# Antibody Fv edits against the DUF6455 domain-containing protein from Thalassovita

Target, the Thalassovita DUF6455 domain-containing protein: MKPLGETKRHYWLAQKMAKATGADLVAAHEAGDLPQEEWAELVQNCRTCDWTEGCDRWLKEHPEAETVPETCANCGRLTELQAEASEGMQG

Starting Fv, numbered sequentially along each chain: VH: EVTLKESGPALVKPTQTLTLTCTFSGFSLSTGDIGVGWIRQPPGKALEWLANIYYNDKKIYNPSLKNRLTISKDTSKNQVVLTMTNMDPVDTATYYCARFAFTAFDVWGQGTMVTVSS VL: DIQMTQSPSSLSASVGDRVTITCLASEDILFLMAWYQQKPGKAPKLLIYAADDLASGVPSRFSGSGSGTDYTLTISSLQPEDFATYYCQQSDFGRVTFGGGTKVEIK

Structure prediction before any mutation:
């Protein structure tokens, strides 16, 4: 099991990526689209990611972005959450 | 030095709406990934979280009280306001505001006692 | 909703004792656990955040541990000023839940 320090780092990277790309994690959780188990899996995916330093630099350069970078281990799921946040605003 | 102070009525009648203001200094709620929250504590009982508002105006409420609560901020005045509708004697408690930083409430106001009775 | 089961609800201890307080979360909260101390008539004071990080000015006899659903606050050698009520708190997804509290009393 990885040390708590690594969990904390990747937790915040996942949070910052969602913020930068417009995925609303709280709204998704409230709607039942992001159960606690899936959120923990997203953080775990980030913990095994080989692009950690790249992710950190990308986030510094992109405080707001329209697309989730394909190099992100969570690109697919965050893109889905991004789309759901936009649909919710229209609905 | 970071401080927060609660203000509002000490006595509210049943069914009335409670409005509490948290005035803070020593930090700004416009940047920095921080928030301000409200917590209450009935006499002799446990702490109960009510709501948080964050620098980006995201608002999160205790689900069991969501229909009764509204939180807002005025960053130019360093104030956060909580409104709670349809007060009942069971809502008698000390109400605290506190700064939410990282994952915890790191600085608390002194609290204000609100009594709900006829 | 994540529920927090804090135990024990009260305990009696002597100065110098090692005290352990436990919180169980109903779901994995990663590391998003905080611990507070509250004395009668006073606001709570943050002791531990992020499961194991000591807040500024808090004595080193306080420590936190745990991961997933199981978390512990330990006081390695209880001092007279440590008789208080302690609360755990989780904050995943920005929702906050407090435990029911543990009153630590002088034996």
């Amino acid at each position: 099991m990885k040390p708590l320090g690594e969990t904390k780092r990747h937790y915040w990277l996942a949070q910052k990526m969602a913020k930068a790309t417009g995925a609303d994690l709280v709204a998704a959780h409230e709607a039942g689209d992001l159960p606690q188990e899936e959120w923990a899996e997203l953080v775990q995916n980030c913990r095994t990611c080989d692009w950690t330093e790249g992710c950190d630099r990308w986030l510094k350069e992109h405080p707001e972005a329209e697309t989730v970078p394909e190099t992100c281990a969570n690109c697919g799921r965050l893109t889905e959450l991004q789309a759901e946040a936009s649909e919710g605003m229209q609905g | 030095e970071v401080t927060l102070k609660e203000s509002g009525p000490a006595l509210v009648k049943p069914t009335q709406t409670l409005t509490l203001t948290c005035t803070f200094s020593g930090f700004s709620l416009s940047t920095g990934d921080i928030g301000v929250g409200w917590i209450r504590q009935p006499p002799g009982k446990a702490l109960e979280w009510l709501a948080n508002i964050y620098y980006n105006d995201k608002k999160i409420y205790n689900p069991s009280l969501k229909n009764r609560l509204t939180i807002s901020k005025d960053t130019s005045k360093n104030q956060v306001v909580l409104t709670m509708t349809n007060m009942d004697p069971v809502d008698t408690a000390t109400y605290y505001c506190a700064r939410f930083a990282f994952t915890a409430f790191d600085v608390w106001g002194q609290g204000t006692m609100v009594t709900v009775s006829s | 909703d994540i529920q927090m089961t804090q135990s024990p609800s009260s305990l009696s201890a002597s100065v110098g004792d090692r005290v352990t307080i436990t919180c169980l979360a109903s779901e994995d909260i990663l590391f998003l656990m905080a611990w507070y101390q509250q004395k009668p008539g006073k606001a709570p004071k943050l002791l531990i955040y992020a499961a194991d990080d000591l807040a500024s000015g808090v004595p080193s006899r306080f420590s936190g541990s745990g991961s997933g659903t199981d978390y512990t606050l330990t006081i390695s050698s209880l001092q007279p000023e440590d008789f208080a009520t302690y609360y755990c708190q989780q904050s995943d997804f920005g929702r906050v839940t407090f435990g029911g509290g543990t009153k630590v009393e002088i034996k």

All structures and binding outcomes here are predictions, not measurements.

## 1. Light-chain D28Y/D52S/R95F

In the starting template, light-chain D28 makes a backbone hydrogen bond to target Q36, D52 touches target L4 and pairs with K8, and R95 grazes target E30. Computed binding goes down. No reliable pose emerges, and the lost charge opposite K8 is only one possible cause.

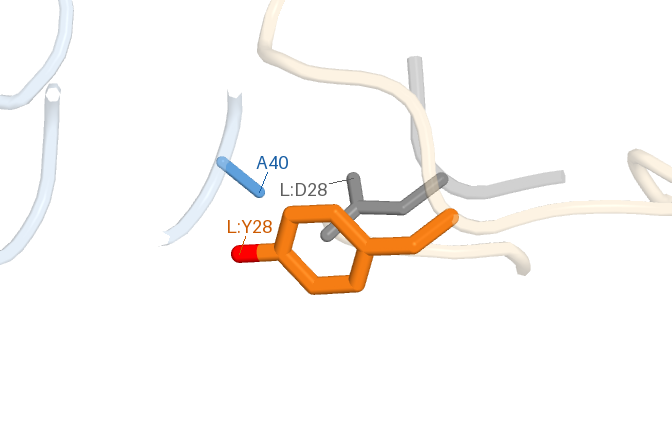
Light-chain D28Y near target A40, with the old side chain gray, the new one orange and the target blue. Each close-up shows one of several predicted models, with close polar atoms joined by dashes; the description keeps to bonds found in a majority of the models.

## 2. Light-chain L30F/F31S/F93Y

Light-chain L30 rests on target Y11, W39, A40 and V43, F31 on target T7, K8 and Y11, and F93 on target L25, H29, L34, Q36 and W39. The variant is expected to be a much weaker binder. Its placement is uncertain; reshaping these hydrophobic contacts together may spoil the fit.

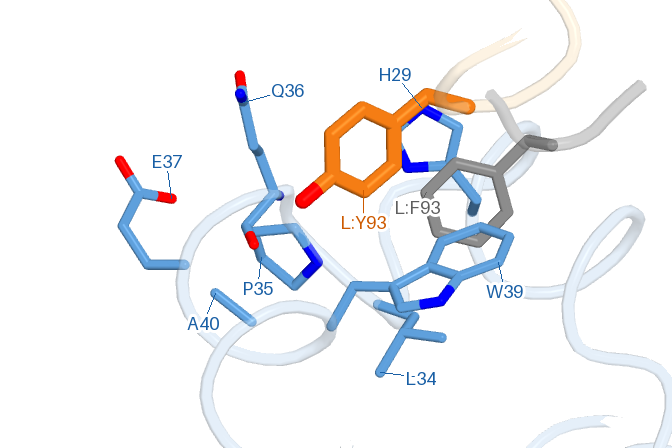
Light-chain F93Y among target H29, L34, Q36 and W39.

## 3. Light-chain F93L

This step changes only light-chain F93, which lies against target L25, H29, L34, Q36 and W39. Computed binding goes up, and the variant becomes the template. Leucine keeps the contacts with L25, H29 and W39, while neighboring light-chain D92 gains packing and a hydrogen bond with target Y11. A smaller nonpolar side chain probably lets CDR-L3 seat better.

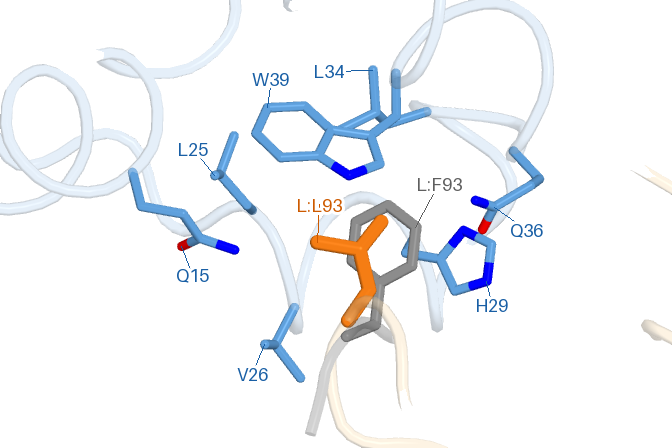
Light-chain F93L beside target L25, H29 and W39.

## 4. Heavy-chain D33E and light-chain I29Y/R95K

Heavy-chain D33 and light-chain R95 form salt bridges with target K19 and E30, respectively, and light-chain I29 brushes target Q36. The combination is computed to be strongly unfavorable. It yields no dependable pose. Both charges are conserved, so altered reach or the tyrosine's bulk may be responsible.

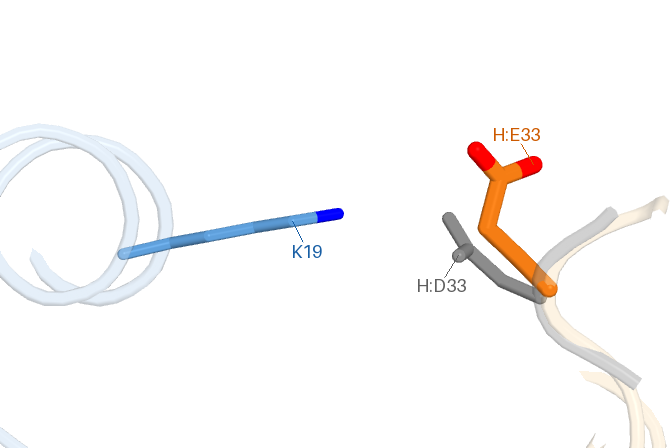
Heavy-chain D33E near target K19, overlaid on the template's pose.

## 5. Heavy-chain Y55H and light-chain D28S/L32F

Heavy-chain Y55 lightly contacts target K19. Light-chain D28 has its backbone bond to target Q36 and touches A40, while light-chain L32 leans on target Y11. These edits are expected to reduce affinity sharply. Without a trustworthy model of the complex, contacts cannot explain the loss.

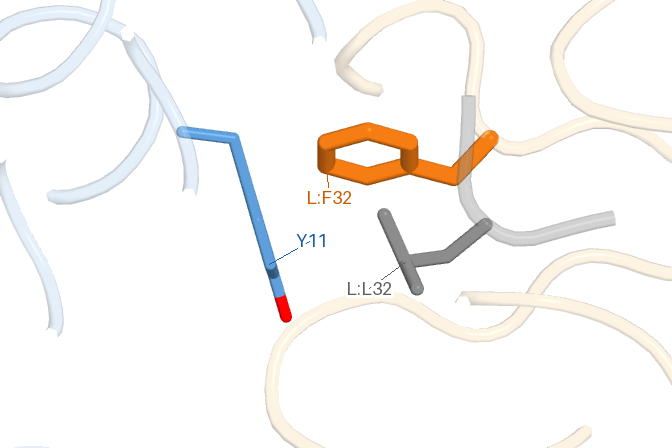
Light-chain L32F next to target Y11.

## 6. Heavy-chain T103Y

Heavy-chain T103, in CDR-H3, sits against target W12. With tyrosine there, computed binding goes down. The ring still contacts only W12, suggesting that in this template it adds bulk without finding a partner for its hydroxyl.

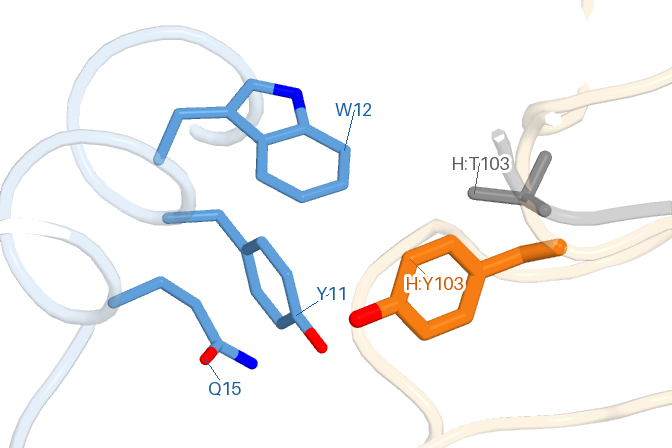
Heavy-chain T103Y with target Y11, W12 and Q15.

## 7. Heavy-chain I60M and light-chain E27N/R95Y

Heavy-chain I60 touches target V26, light-chain E27 lies against target Q36, and light-chain R95 pairs with target E30. The set is computed to be unfavorable. M60 retains V26, but N27 only skims Q36 and E37, and Y95 replaces the salt bridge with a hydrogen bond. Light-chain D28 also loses its bond to target Q36, and D92 its contacts with target Y11. This thinner polar network plausibly accounts for the decline.

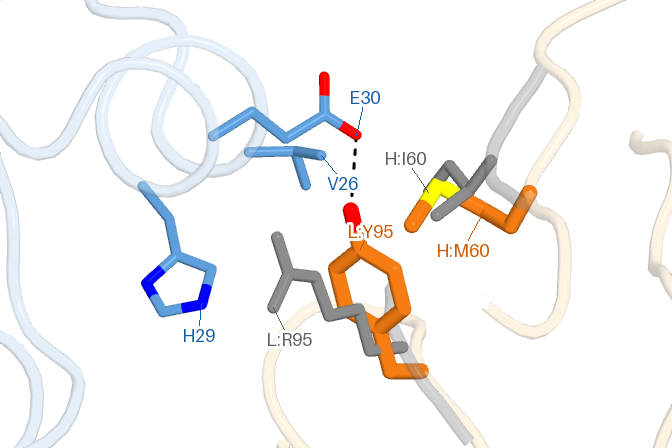
Light-chain R95Y and heavy-chain I60M near target V26, H29 and E30.

## 8. Light-chain L93Y

Light-chain L93 nestles among target L25, H29 and W39. Tyrosine is expected to reduce affinity greatly. No pose is predicted with confidence, but a large ring with a polar tip probably fits this mostly nonpolar pocket poorly, consistent with leucine's advantage over phenylalanine.

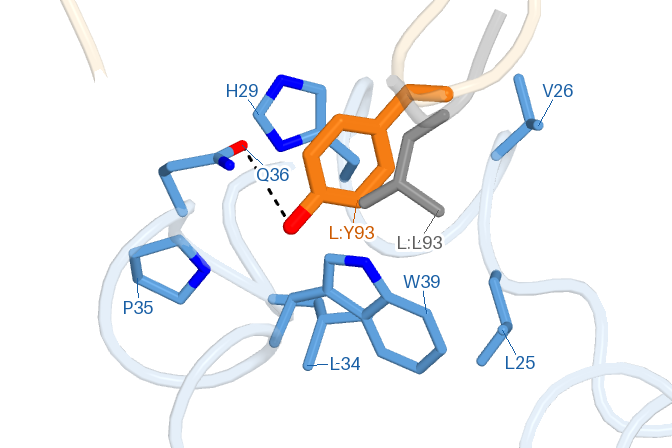
Light-chain L93Y amid target L25, H29, L34 and W39.

## 9. Heavy-chain K58R and light-chain D52I/D92E

Salt bridges join heavy-chain K58 to target D24 and light-chain D52 to target K8. Light-chain D92 hydrogen-bonds to target Y11, Q36 and W39. Computed binding goes down steeply. The new contacts are uncertain; removing a charge beside K8 or lengthening the side chain at 92 could each be costly.

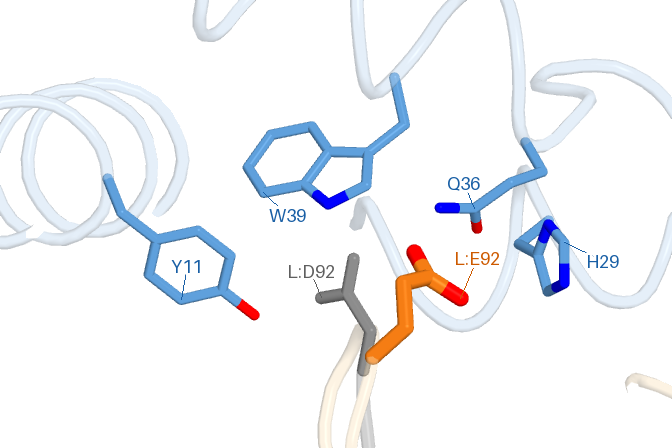
Light-chain D92E with target Y11, H29, Q36 and W39.

## 10. Heavy-chain N56K and light-chain D92L/L93F

Heavy-chain N56 has no persistent target contact. Light-chain D92 bonds to target Y11, Q36 and W39, and L93 meets target L25, H29 and W39. The result is expected to be a far weaker binder. K56 stays unengaged, L92 merely touches Q36, and F93 gains L34 and Q36 but gives up L25. Light-chain D28 also loses target A40, and L30 loses target Y11 and V43. Both the missing hydrogen bonds and the reversal of step 3 may contribute.

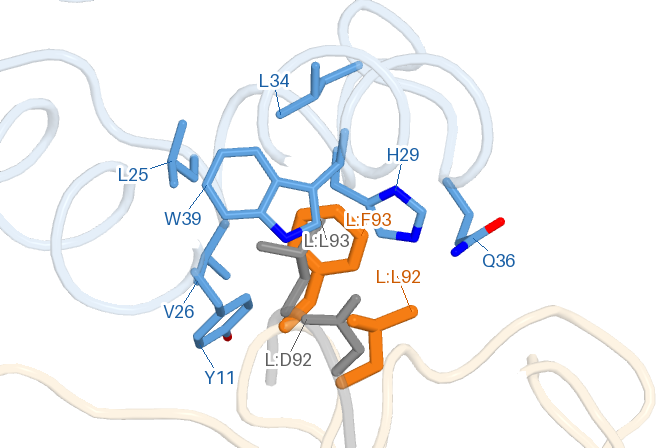
Light-chain D92L/L93F facing target Y11, L25, H29, Q36 and W39.

## 11. Heavy-chain T103E

In the template, still that of step 3, heavy-chain T103 contacts target W12. Glutamate is computed to be highly unfavorable. The complex cannot be modelled reliably, though an unpaired charge against an aromatic surface is a likely liability.

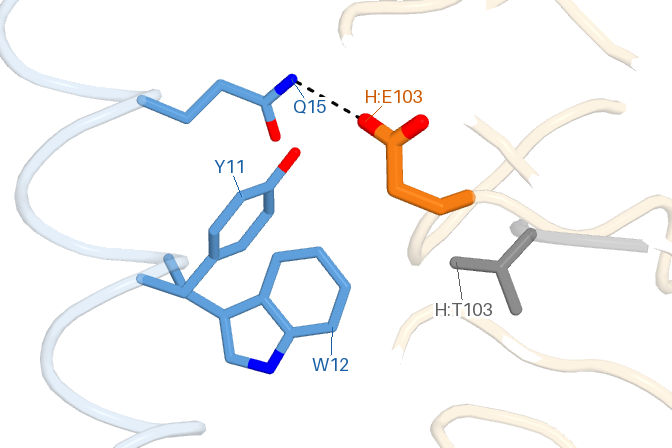
Heavy-chain T103E near target Y11, W12 and Q15.

## 12. Heavy-chain T103Y and light-chain L30I/G94T

Heavy-chain T103 touches target W12, light-chain L30 spans target T7, Y11, W39, A40 and V43, and light-chain G94 makes no lasting contact. Together the edits are expected to enhance affinity, and all enter the template.

Y103 now packs against target Y11 and W12 and hydrogen-bonds to Y11 and Q15. I30 keeps Y11, A40 and V43. T94 reaches target V26, H29 and E30, hydrogen-bonding to the latter two. Light-chain L93 adds target L34 and a backbone bond to Q36, while contacts lapse between heavy-chain I60 and target V26, light-chain I2 and target Q36, and light-chain F31 and target T7. Because T103Y alone is computed to be unfavorable, the light-chain edits may shift the fit so that its hydroxyl finds partners.

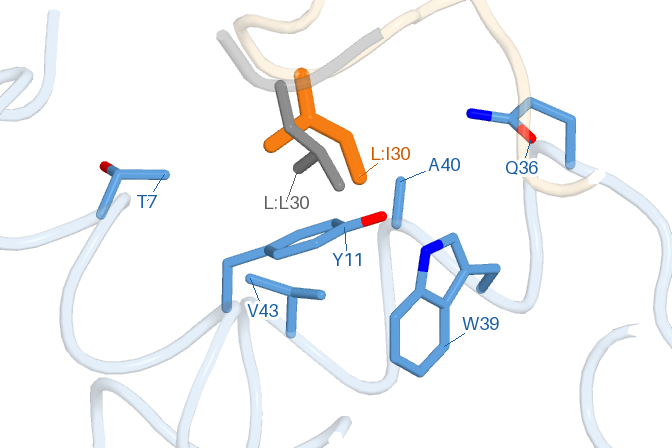
Light-chain L30I beside target T7, Y11, W39, A40 and V43.

## 13. Heavy-chain Y103F

This edit removes the hydroxyl of heavy-chain Y103, a residue that bonds to target Y11 and Q15 and rests on Y11 and W12. Computed binding goes down. Phenylalanine preserves the packing but neither hydrogen bond, which suggests that the hydroxyl itself helps in this template.

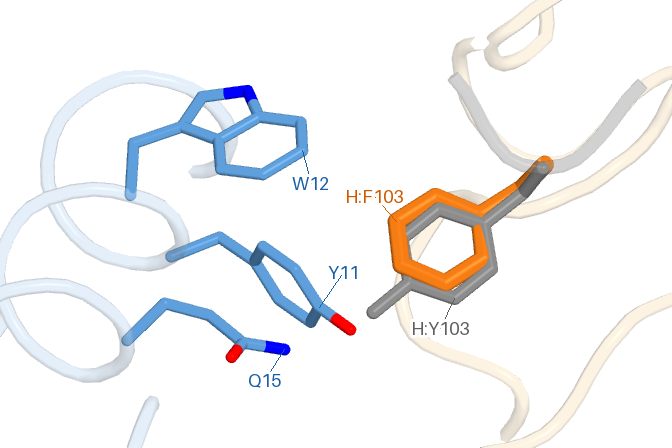
Heavy-chain Y103F against target Y11, W12 and Q15.

## 14. Light-chain D28A

Light-chain D28, in CDR-L1, engages target Q36 through a backbone hydrogen bond. The alanine variant is expected to be a much weaker binder. It has no well-defined pose, and a backbone contact does not explain such dependence on the side chain. Aspartate may help maintain the loop's shape.

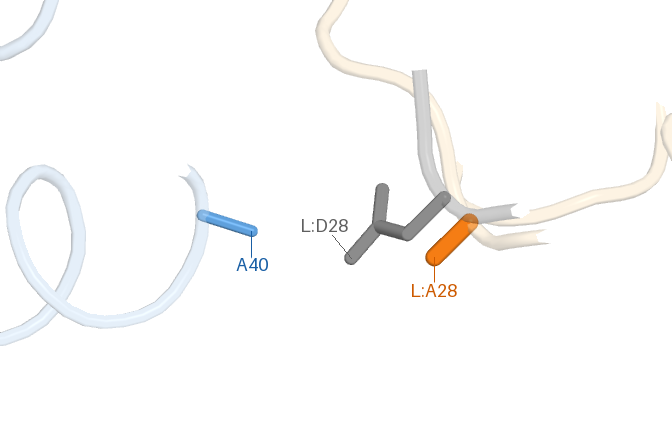
Light-chain D28A near target A40, overlaid on the template's pose.

## 15. Heavy-chain G32E and light-chain E27L/D92T

Heavy-chain G32 lacks a stable contact, light-chain E27 grazes target Q36 and E37, and light-chain D92 now touches target H29 and Q36 without its earlier hydrogen bonds. Computed binding goes up, and the edits are kept. E32 forms a salt bridge with target K19, L27 packs against Q36 and E37, and T92 retains Q36, while light-chain L93 loses target L34. The new charge pair and the removal of an acid beside E37 may both help, although no edit is tested alone.

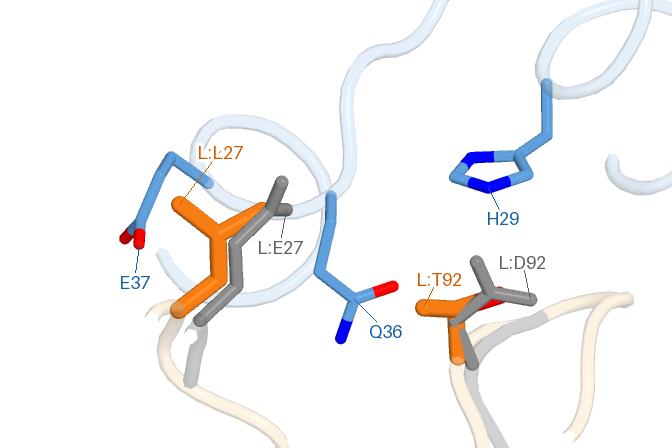
Light-chain E27L/D92T with target H29, Q36 and E37.

## Final design and what the target wants

The best design carries heavy-chain G32E/T103Y and light-chain E27L/L30I/D92T/F93L/G94T. It has a confidently modelled interface and is expected to be a far stronger binder than the start.

Final Fv: VH: EVTLKESGPALVKPTQTLTLTCTFSGFSLSTEDIGVGWIRQPPGKALEWLANIYYNDKKIYNPSLKNRLTISKDTSKNQVVLTMTNMDPVDTATYYCARFAFYAFDVWGQGTMVTVSS VL: DIQMTQSPSSLSASVGDRVTITCLASLDIIFLMAWYQQKPGKAPKLLIYAADDLASGVPSRFSGSGSGTDYTLTISSLQPEDFATYYCQQSTLTRVTFGGGTKVEIK

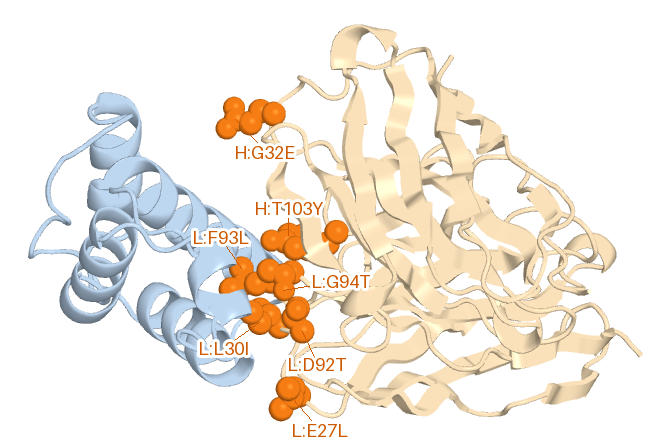
The final complex, with the target pale blue, the binder pale orange and side chains that differ from the start as orange spheres.

The predictions favor a nonpolar core supplied mostly by the light chain. Position 93 prefers leucine to an aromatic ring against target L25, H29 and W39, while hydrophobic light-chain residues 30 to 32 cover target Y11, A40 and V43. At heavy-chain 103, tyrosine is favored when it can hydrogen-bond to target Y11 and Q15.

Around this core, the modelled interface pairs opposite charges: light-chain D52 and D53 with target K8, light-chain R95 with target E30, heavy-chain K58 with target D24, and heavy-chain E32 with target K19. It also places light-chain L27 against target Q36 and E37, and the small polar light-chain T92 and T94 near target Q36 and E30. Support for these choices comes only from contacts and combined edits.

The clearest things to avoid, according to the predictions, are aromatic residues at light-chain 93, glutamate at heavy-chain 103, and replacement of light-chain D28, whose visible contacts understate its apparent importance.